A tryptophan is the only aromatic residue in a helical patch otherwise made of leucines, alanines and charged or polar side chains. The patch belongs to our target, a peptidase M41 domain-containing protein from Actinomycetes, and the binder is a nanobody.

Target sequence: MTDRIRACAEHEAGHAVVARALGYHVHTIHVGQDGSGYTAWDYSRAPHDHRAAITAAGDVAARTLGTTPYLDLACDDLARFEADHGLEALWSANRLAERLLTLHKTAVFRLASRLTEHRTLTFP

Starting nanobody: EVQLVESGGGLVQAGGSLRLSCVASGITFGNGLVAWYRQPPGNERDWVATIRGGKLFYADSVKGRFTVSRDNAKNTLYLQMNSLEPEDTATYYCWDYRYDIWGQGTLVTVSS

Here is the predicted structure of the unmutated complex.
């Protein structure tokens, strides 16, 4: 339970940090007890390459910055990524997300810790 | 050490064939997502083909000419390239999604 919550928090923090780094407002981040979660941000204002990178960012954060055992959350993101963006965009989206997460890794860890404790964060 | 090594590239005339290999060490491909990408000289890296579990996916530009396959006993990904065109000239990279790694690539040059 706690390991799954932390892994989900790191995953959702990845979405949020990359969205903010690309200039988008993040409204809410939520982590459920079952390891589910979401990050609500200004999706409709973003071009396709930004949407794809932000969508990929959860798995990238988990793979490159995770502090807990990796859980099999990647399968869900791959299905969503394929449906929304197509697999042809996957490599480029991963590259952009990884670059931004590396630049902002302290923000990812701080946000993941807050999410693990509070489960839902809302930003005005 | 986790490593992917691409090989099998070379110079070939238009209409010819090549088979590329990507051998993994330190990881097992298994049923995971593994893909071929290519980078033409002076251009961005383009998607070529993906294998995930038993499903195969191809870029429109190579569909019908290229075949991706995986031999789990040899921990090797293959790309069979037939009916090669000069536009297929590129460095070809194998990419493992789970570990987010790729090799140094193998150069394919297709002459007219």
């Amino acid at each position: 339970m706690t390991d799954r919550i932390r892994a989900c928090a790191e995953h959702e923090a990845g979405h949020a940090v990359v969205a903010r780094a690309l200039g988008y407002h993040v409204h809410t981040i939520h982590v459920g007890q079952d390891g589910s979660g979401y990050t609500a941000w200004d999706y409709s204002r973003a071009p396709h390459d930004h949407r794809a990178a932000i969508t990929a960012a959860g798995d990238v954060a988990a793979r490159t910055l995770g502090t807990t055992p990796y859980l099999d959350l990647a399968c869900d993101d791959l299905a969503r990524f394929e449906a929304d963006h197509g697999l042809e965009a996957l490599w480029s989206a991963n590259r952009l997300a990884e670059r931004l997460l590396t630049l902002h890794k302290t923000a990812v860890f701080r946000l993941a810790s807050r999410l693990t404790e509070h489960r839902t964060l809302t930003f005005p | 050490e986790v490593q992917l090594v691409e090989s099998g590239g070379g110079l070939v005339q238009a209409g010819g064939s090549l088979r590329l290999s990507c051998v993994a060490s330190g990881i097992t491909f298994g049923n995971g997502l593994v893909a071929w990408y290519r980078q033409p000289p002076g251009n961005e890296r383009d998607w070529v083909a993906t294998i995930r579990g038993g499903k195969l996916f191809y870029a429109d530009s190579v569909k019908g000419r290229f075949t991706v396959s995986r031999d789990n006993a040899k921990n090797t990904l293959y790309l069979q390239m037939n009916s090669l065109e000069p536009e297929d000239t590129a460095t070809y990279y194998c990419w493992d999604y789970r570990y987010d790694i790729w090799g140094q690539g193998t150069l394919v040059t297709v002459s007219s």

Numbering is sequential along each chain, with no antibody scheme applied. All structures and binding changes here are computed, and none is confirmed by experiment. Each mutant is built on the working design, the best so far, and compared with it.

The first mutant changes the nanobody's R to Y at position 52, in CDR2, and D to E at position 100, in CDR3. The starting design has no reliable pose, so neither old residue has contacts to report. The pair weakens predicted binding. The mutant cannot be placed reliably either, which leaves the loss unexplained.

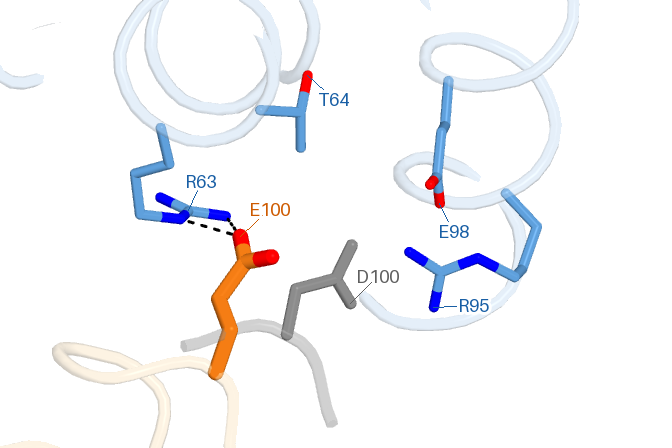
D to E at position 100 near target R63, R95 and E98, with the old side chain gray, the new one orange and target residues blue. Throughout, dashed lines are the polar contacts of just the one model drawn; only those that persist from model to model count as bonds in the text.

Again from the start, we change D to G at position 100, removing an acid whose partners are unknown. The predicted effect on binding is detrimental. The pose remains uncertain and offers no reason.

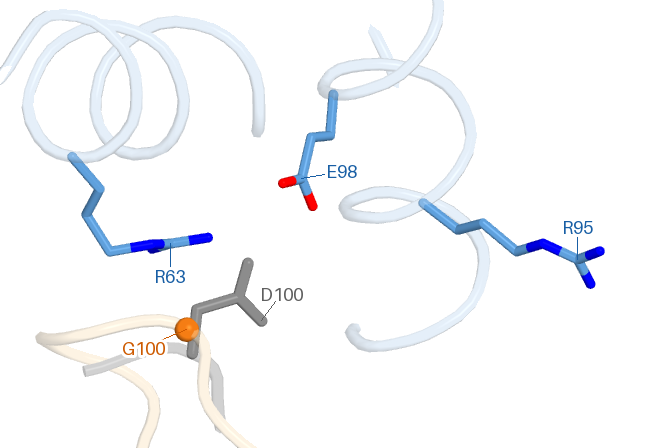
D to G at position 100, with target R63, R95 and E98.

Next comes R to W at position 52, where the arginine has no established contacts. The short version: much better predicted binding. A credible pose appears, with W52 against target L78, A79 and E82. A broad, uncharged ring probably covers the leucine and alanine better than a flexible, charged arginine can. This becomes the working design.

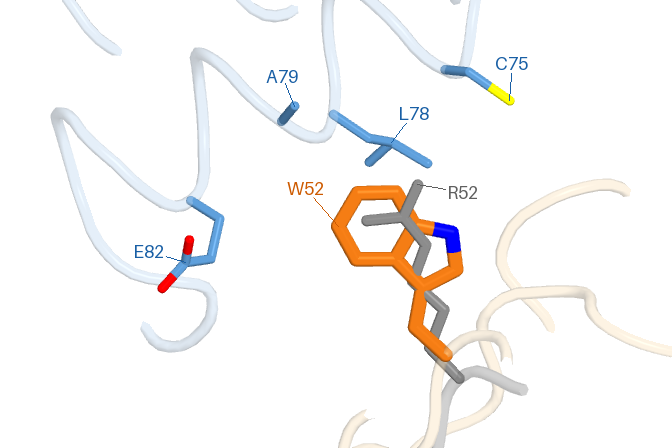
R to W at position 52, with target L78, A79 and E82.

Now we change L to W at position 33, in CDR1, and D to K at position 100. L33 rests on target L78, L87 and L90, while D100 touches target R63, forms a salt bridge with R95 and lies near the like-charged E98. In brief, the prediction is much worse, and the pose becomes unreliable. Tryptophan may crowd the leucines, or lysine may be repelled by the arginines.

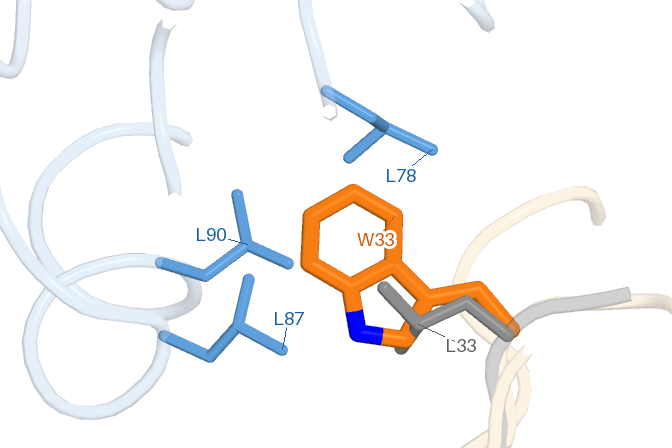
L to W at position 33, laid onto the earlier design's pose, with target L78, L87 and L90.

The next mutant has F to D at position 57, in CDR2, and Y to I at position 97, in CDR3. F57 lies against target E82 and L87. Y97 contacts target D59, L78 and L90, with a hydrogen bond to D59 and a backbone hydrogen bond to R63. With these replacements, predicted affinity falls sharply, and no dependable pose remains. An acid beside E82 and the loss of tyrosine's ring and hydroxyl are both plausible causes.

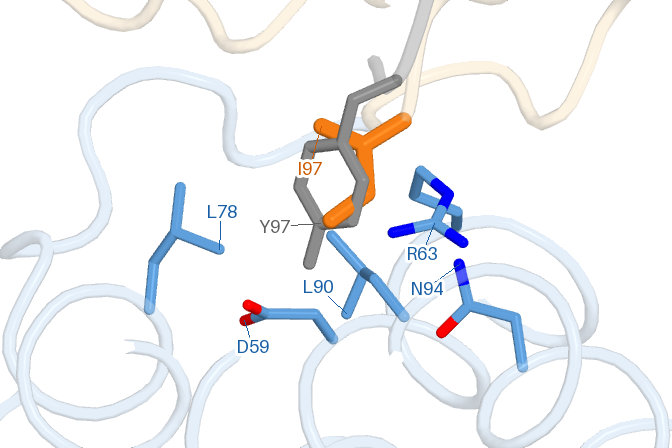
Y to I at position 97, with target D59, R63, L78 and L90.

Within CDR3, we change W to M at position 95 and R to E at position 98. W95 sits against target L90 and W91, whereas R98 only grazes target R63 and T68. The pair greatly weakens predicted binding, and the model cannot settle on a pose. Methionine may be a poor substitute for a flat ring beside the target's tryptophan, though the charge reversal could matter too.

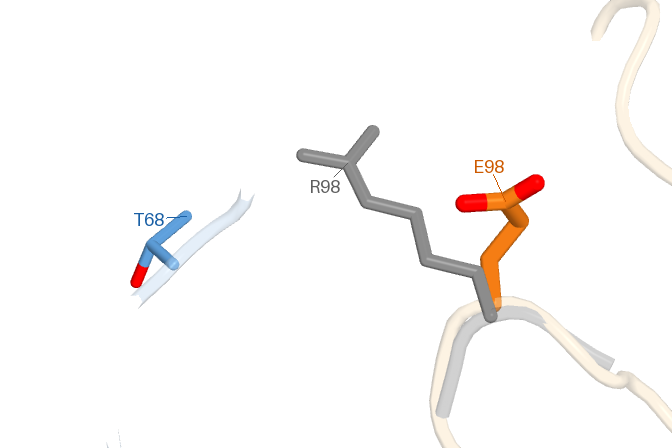
R to E at position 98, laid onto the earlier design's pose, with target T68.

Consider L to N at position 33 with F to I at position 57. L33 touches the target's leucines, and F57 shares L87 with it while also reaching E82. The computed effect is strongly detrimental, and the placement turns uncertain. A polar amide among leucines and a smaller side chain at 57 could each erode the hydrophobic contact.

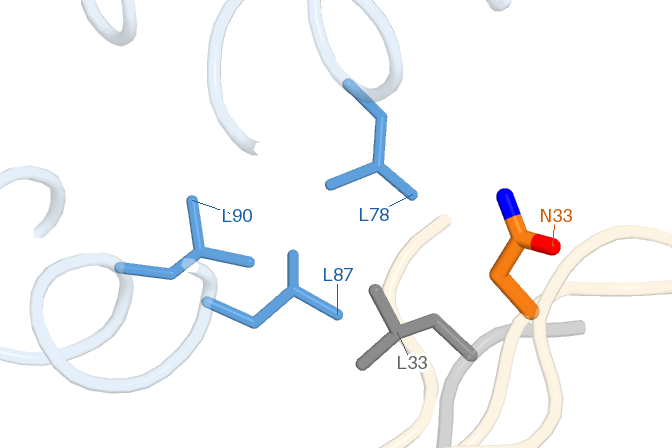
L to N at position 33, with target L78, L87 and L90.

Another mutant combines L to G at position 33 with R to F at position 98. The leucine meets target L78, L87 and L90, and the arginine brushes R63 and T68. The short version: binding is expected to be much worse. No trustworthy pose emerges. Glycine would leave a gap over the leucines, but its effect cannot be separated from the phenylalanine's.

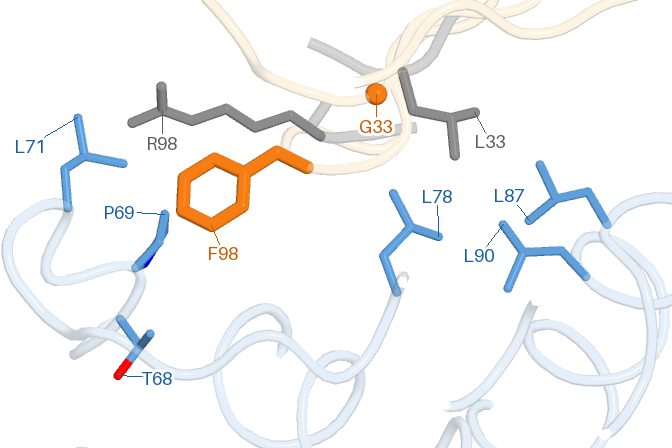
R to F at position 98 and L to G at position 33, with target T68, P69, L78, L87 and L90.

We return to D to E at position 100, this time alone. D100 touches target R63 and pairs with R95, close to E98. In a word, the prediction is worse. E100 forms its salt bridge with R63 instead and remains near E98. The longer acid seems to trade partners without escaping the repulsion.

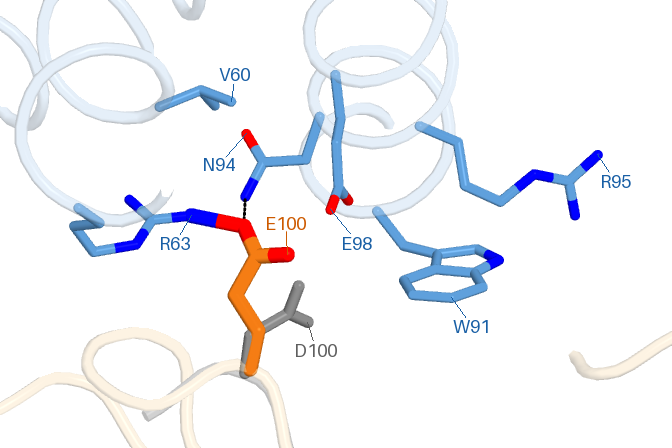
D to E at position 100, with target R63, R95 and E98.

Now take R to W at position 98 with D to N at position 100. R98 makes only glancing contact with target R63 and T68, and D100 sits between an attracting R95 and a repelling E98. With this pair, predicted affinity rises. W98 lies against target D59, R63 and P69, N100 hydrogen-bonds to E98, and the nanobody's Y97 gains contact with N94. The salt bridge is gone, but the ring's added surface, the relief of repulsion, or both may outweigh it. Both replacements enter the working design.

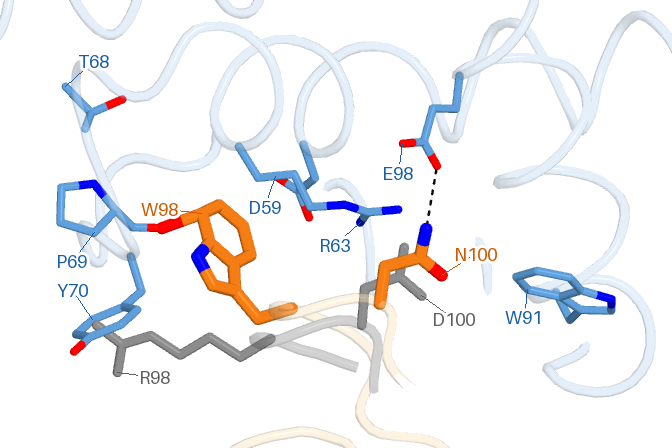
R to W at position 98 and D to N at position 100, with target D59, R63, P69 and E98.

We next change Y to H at position 97 and Y to F at position 99. Y97 bonds to target D59 and R63 and touches L78, L90 and N94, while Y99 has no steady partner. The pair greatly weakens predicted binding. H97 keeps the leucines and hydrogen-bonds to N94, but loses D59 and R63, and F99 just skims R63. Those lost bonds are a likely cause, although position 99 may contribute.

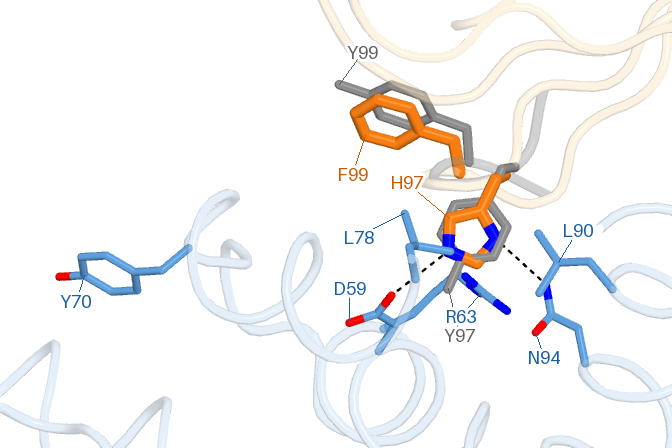
Y to H at position 97 and Y to F at position 99, with target D59, R63, L78, L90 and N94.

T to V at position 50 swaps a hydroxyl for a methyl on a CDR2 residue touching target L87. The predicted effect is strongly detrimental. V50 still touches L87, and the only contact lost is between the nanobody's Y97 and target N94. The contacts do not explain so large a drop.

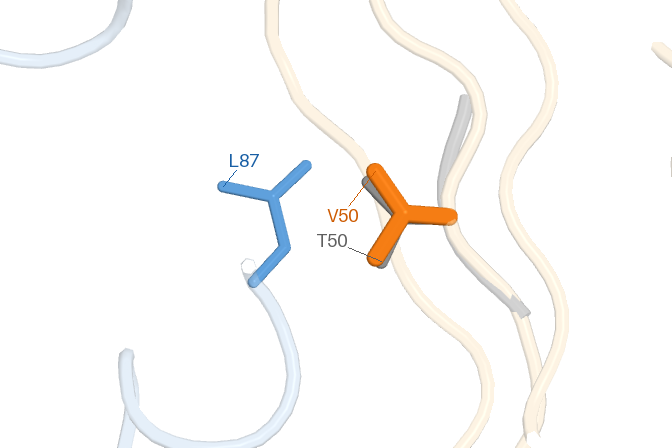
T to V at position 50, with target L87.

The following mutant carries W to S at position 52 and N to T at position 100. W52 covers target L78 and A79, and N100 hydrogen-bonds to E98. The short version: predicted binding is far weaker. The pose is no longer credible. Serine offers little of the ring's surface, and threonine may not reach E98.

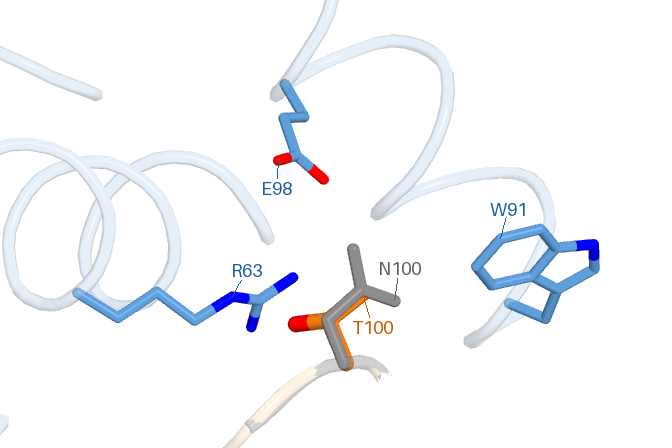
N to T at position 100, laid onto the earlier design's pose, with target R63, W91 and E98.

Then come Y to W at position 97 and N to V at position 100. The old residues hydrogen-bond to target D59 and E98, respectively, and the tyrosine also lies against L78 and L90. Summed up, the prediction is much worse, with no reliable placement. Tryptophan may not fit the tyrosine's space, and valine's side chain cannot hydrogen-bond.

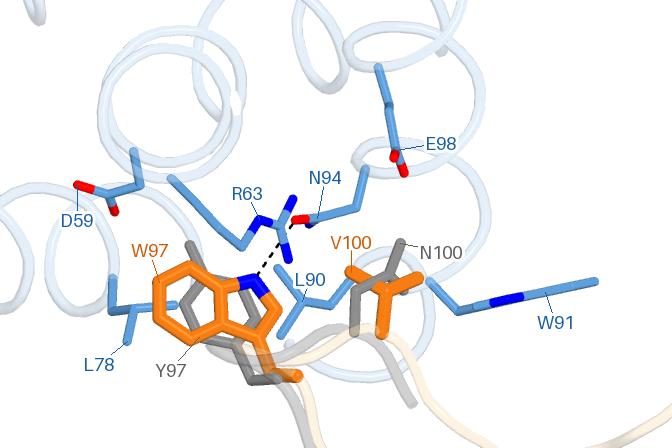
Y to W at position 97 and N to V at position 100, with target D59, L78, L90 and E98.

Here we pair Y to R at position 97 with Y to F at position 99. Y97 spans target D59 and the neighboring leucines, and Y99 makes no lasting contact. Predicted affinity falls steeply, and the pose becomes doubtful. Arginine could in principle pair with D59, but it may bring unwelcome charge near the leucines and R63. The role of F99 is again unresolved.

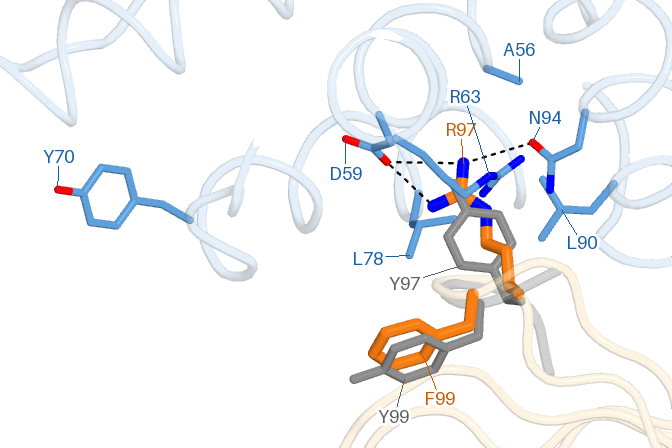
Y to R at position 97 and Y to F at position 99, with target D59, R63, L78 and L90.

Now we change L to I at position 33 and Y to K at position 97. Both old residues touch target L78 and L90, with L33 also reaching L87 and Y97 bonding to D59 and R63. The pair severely weakens predicted binding, and no convincing pose is found. Lysine lacks the ring, and isoleucine's branching could also disturb the fit.

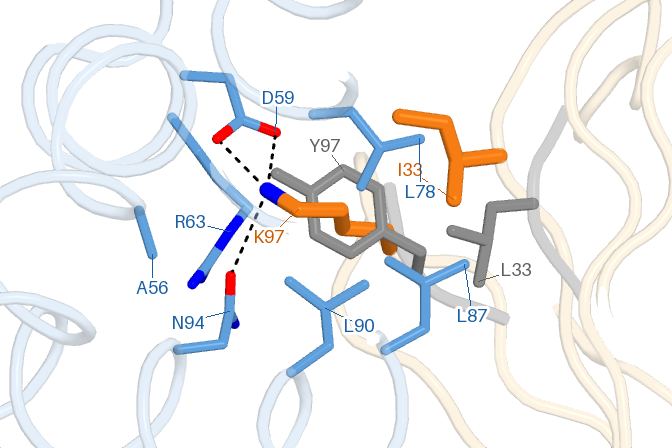
Y to K at position 97 and L to I at position 33, with target D59, L78, L87 and L90.

In CDR1, we try G to K at position 32 with L to F at position 33. G32 has no steady contact, and L33 meets target L78, L87 and L90. The predicted effect is favorable. F33 keeps those leucines and K32 finds no steady partner, while the nanobody's Y97 loses target N94 and its W98 loses P69. Phenylalanine may fill the hydrophobic patch more fully, though lysine could act through loop shape or overall charge. Both join the working design.

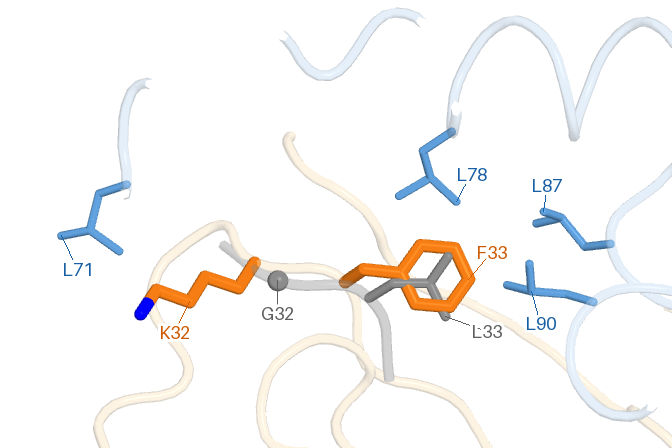
L to F at position 33 and G to K at position 32, with target L78, L87 and L90.

We combine F to Y at position 57 with Y to H at position 97. F57 rests against target E82 and L87, and Y97 still joins D59 and R63 to L78 and L90. The short version: much worse computed binding. The model loses confidence in the pose. Histidine may again fall short of D59, and the added hydroxyl at 57 could also be costly.

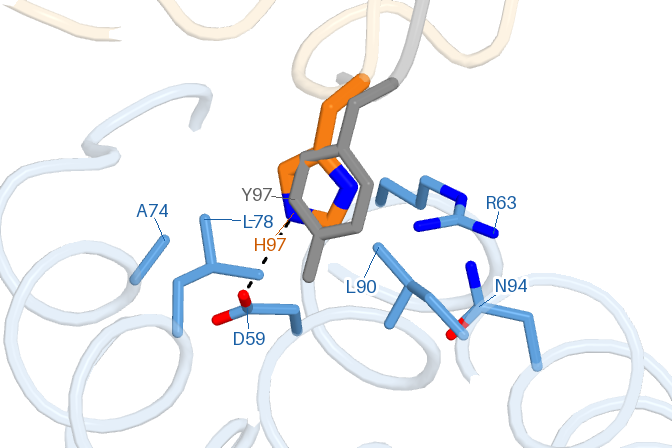
Y to H at position 97, with target D59, R63, L78 and L90.

W to Y at position 52 changes the ring covering target L78 and A79. In a word, the prediction is worse. Y52 keeps L78 but loses A79, which suggests that the smaller ring covers too little of this surface.

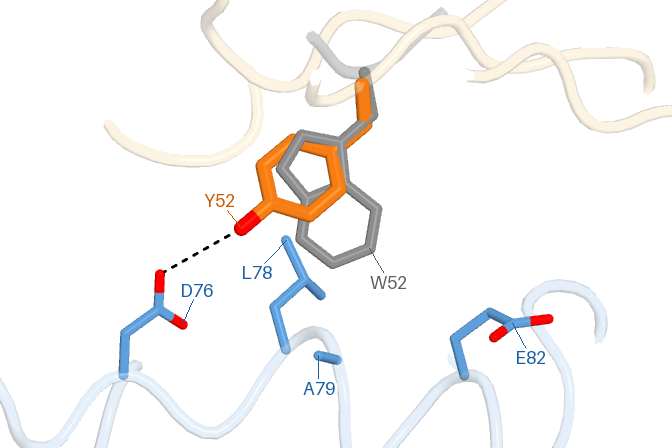
W to Y at position 52, with target L78, A79 and E82.

The best design overall therefore carries G to K at position 32, L to F at position 33, R to W at positions 52 and 98, and D to N at position 100. It is predicted to bind far better than the start, with moderate confidence in the modelled interface.

Final nanobody: EVQLVESGGGLVQAGGSLRLSCVASGITFGNKFVAWYRQPPGNERDWVATIWGGKLFYADSVKGRFTVSRDNAKNTLYLQMNSLEPEDTATYYCWDYWYNIWGQGTLVTVSS

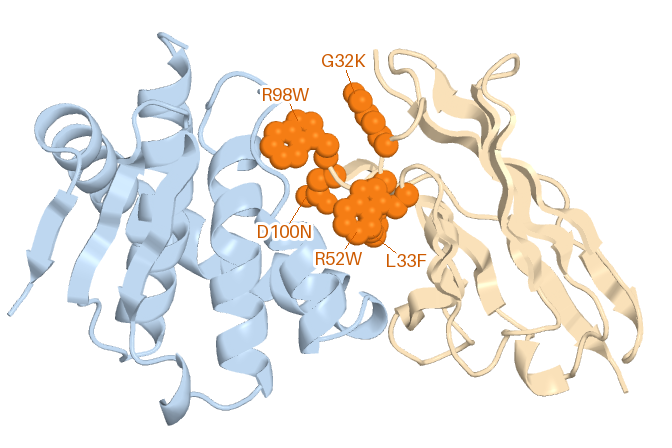
The whole final complex, with the target pale blue, the binder pale orange and side chains that differ from the start as orange spheres.

For this target, the predictions favor aromatic cover over the leucines and the tryptophan. The nanobody's W52, the clearest single gain, covers target L78 and A79. Its F33 meets L78, L87 and L90, with T50 and F57 also against L87. Its W95 and the framework's Y37 and W102 gather around target W91, while framework W47 touches L87 and E88. These framework positions are untested.

At the polar edge, the predictions favor tyrosine at nanobody position 97, whose ring can meet the leucines while its hydroxyl reaches target D59. Every mutant replacing it fares much worse, though each also carries another replacement. They also favor, as a pair, tryptophan at 98 against target D59 and R63, and a neutral asparagine at 100 bonding to E98.

The predictions argue against a smaller ring at 52, valine at 50 and a longer acid at 100. With less certainty, since these replacements come only in pairs, they discourage small, polar or oversized residues at 33 and giving up the rings at 57 and 95.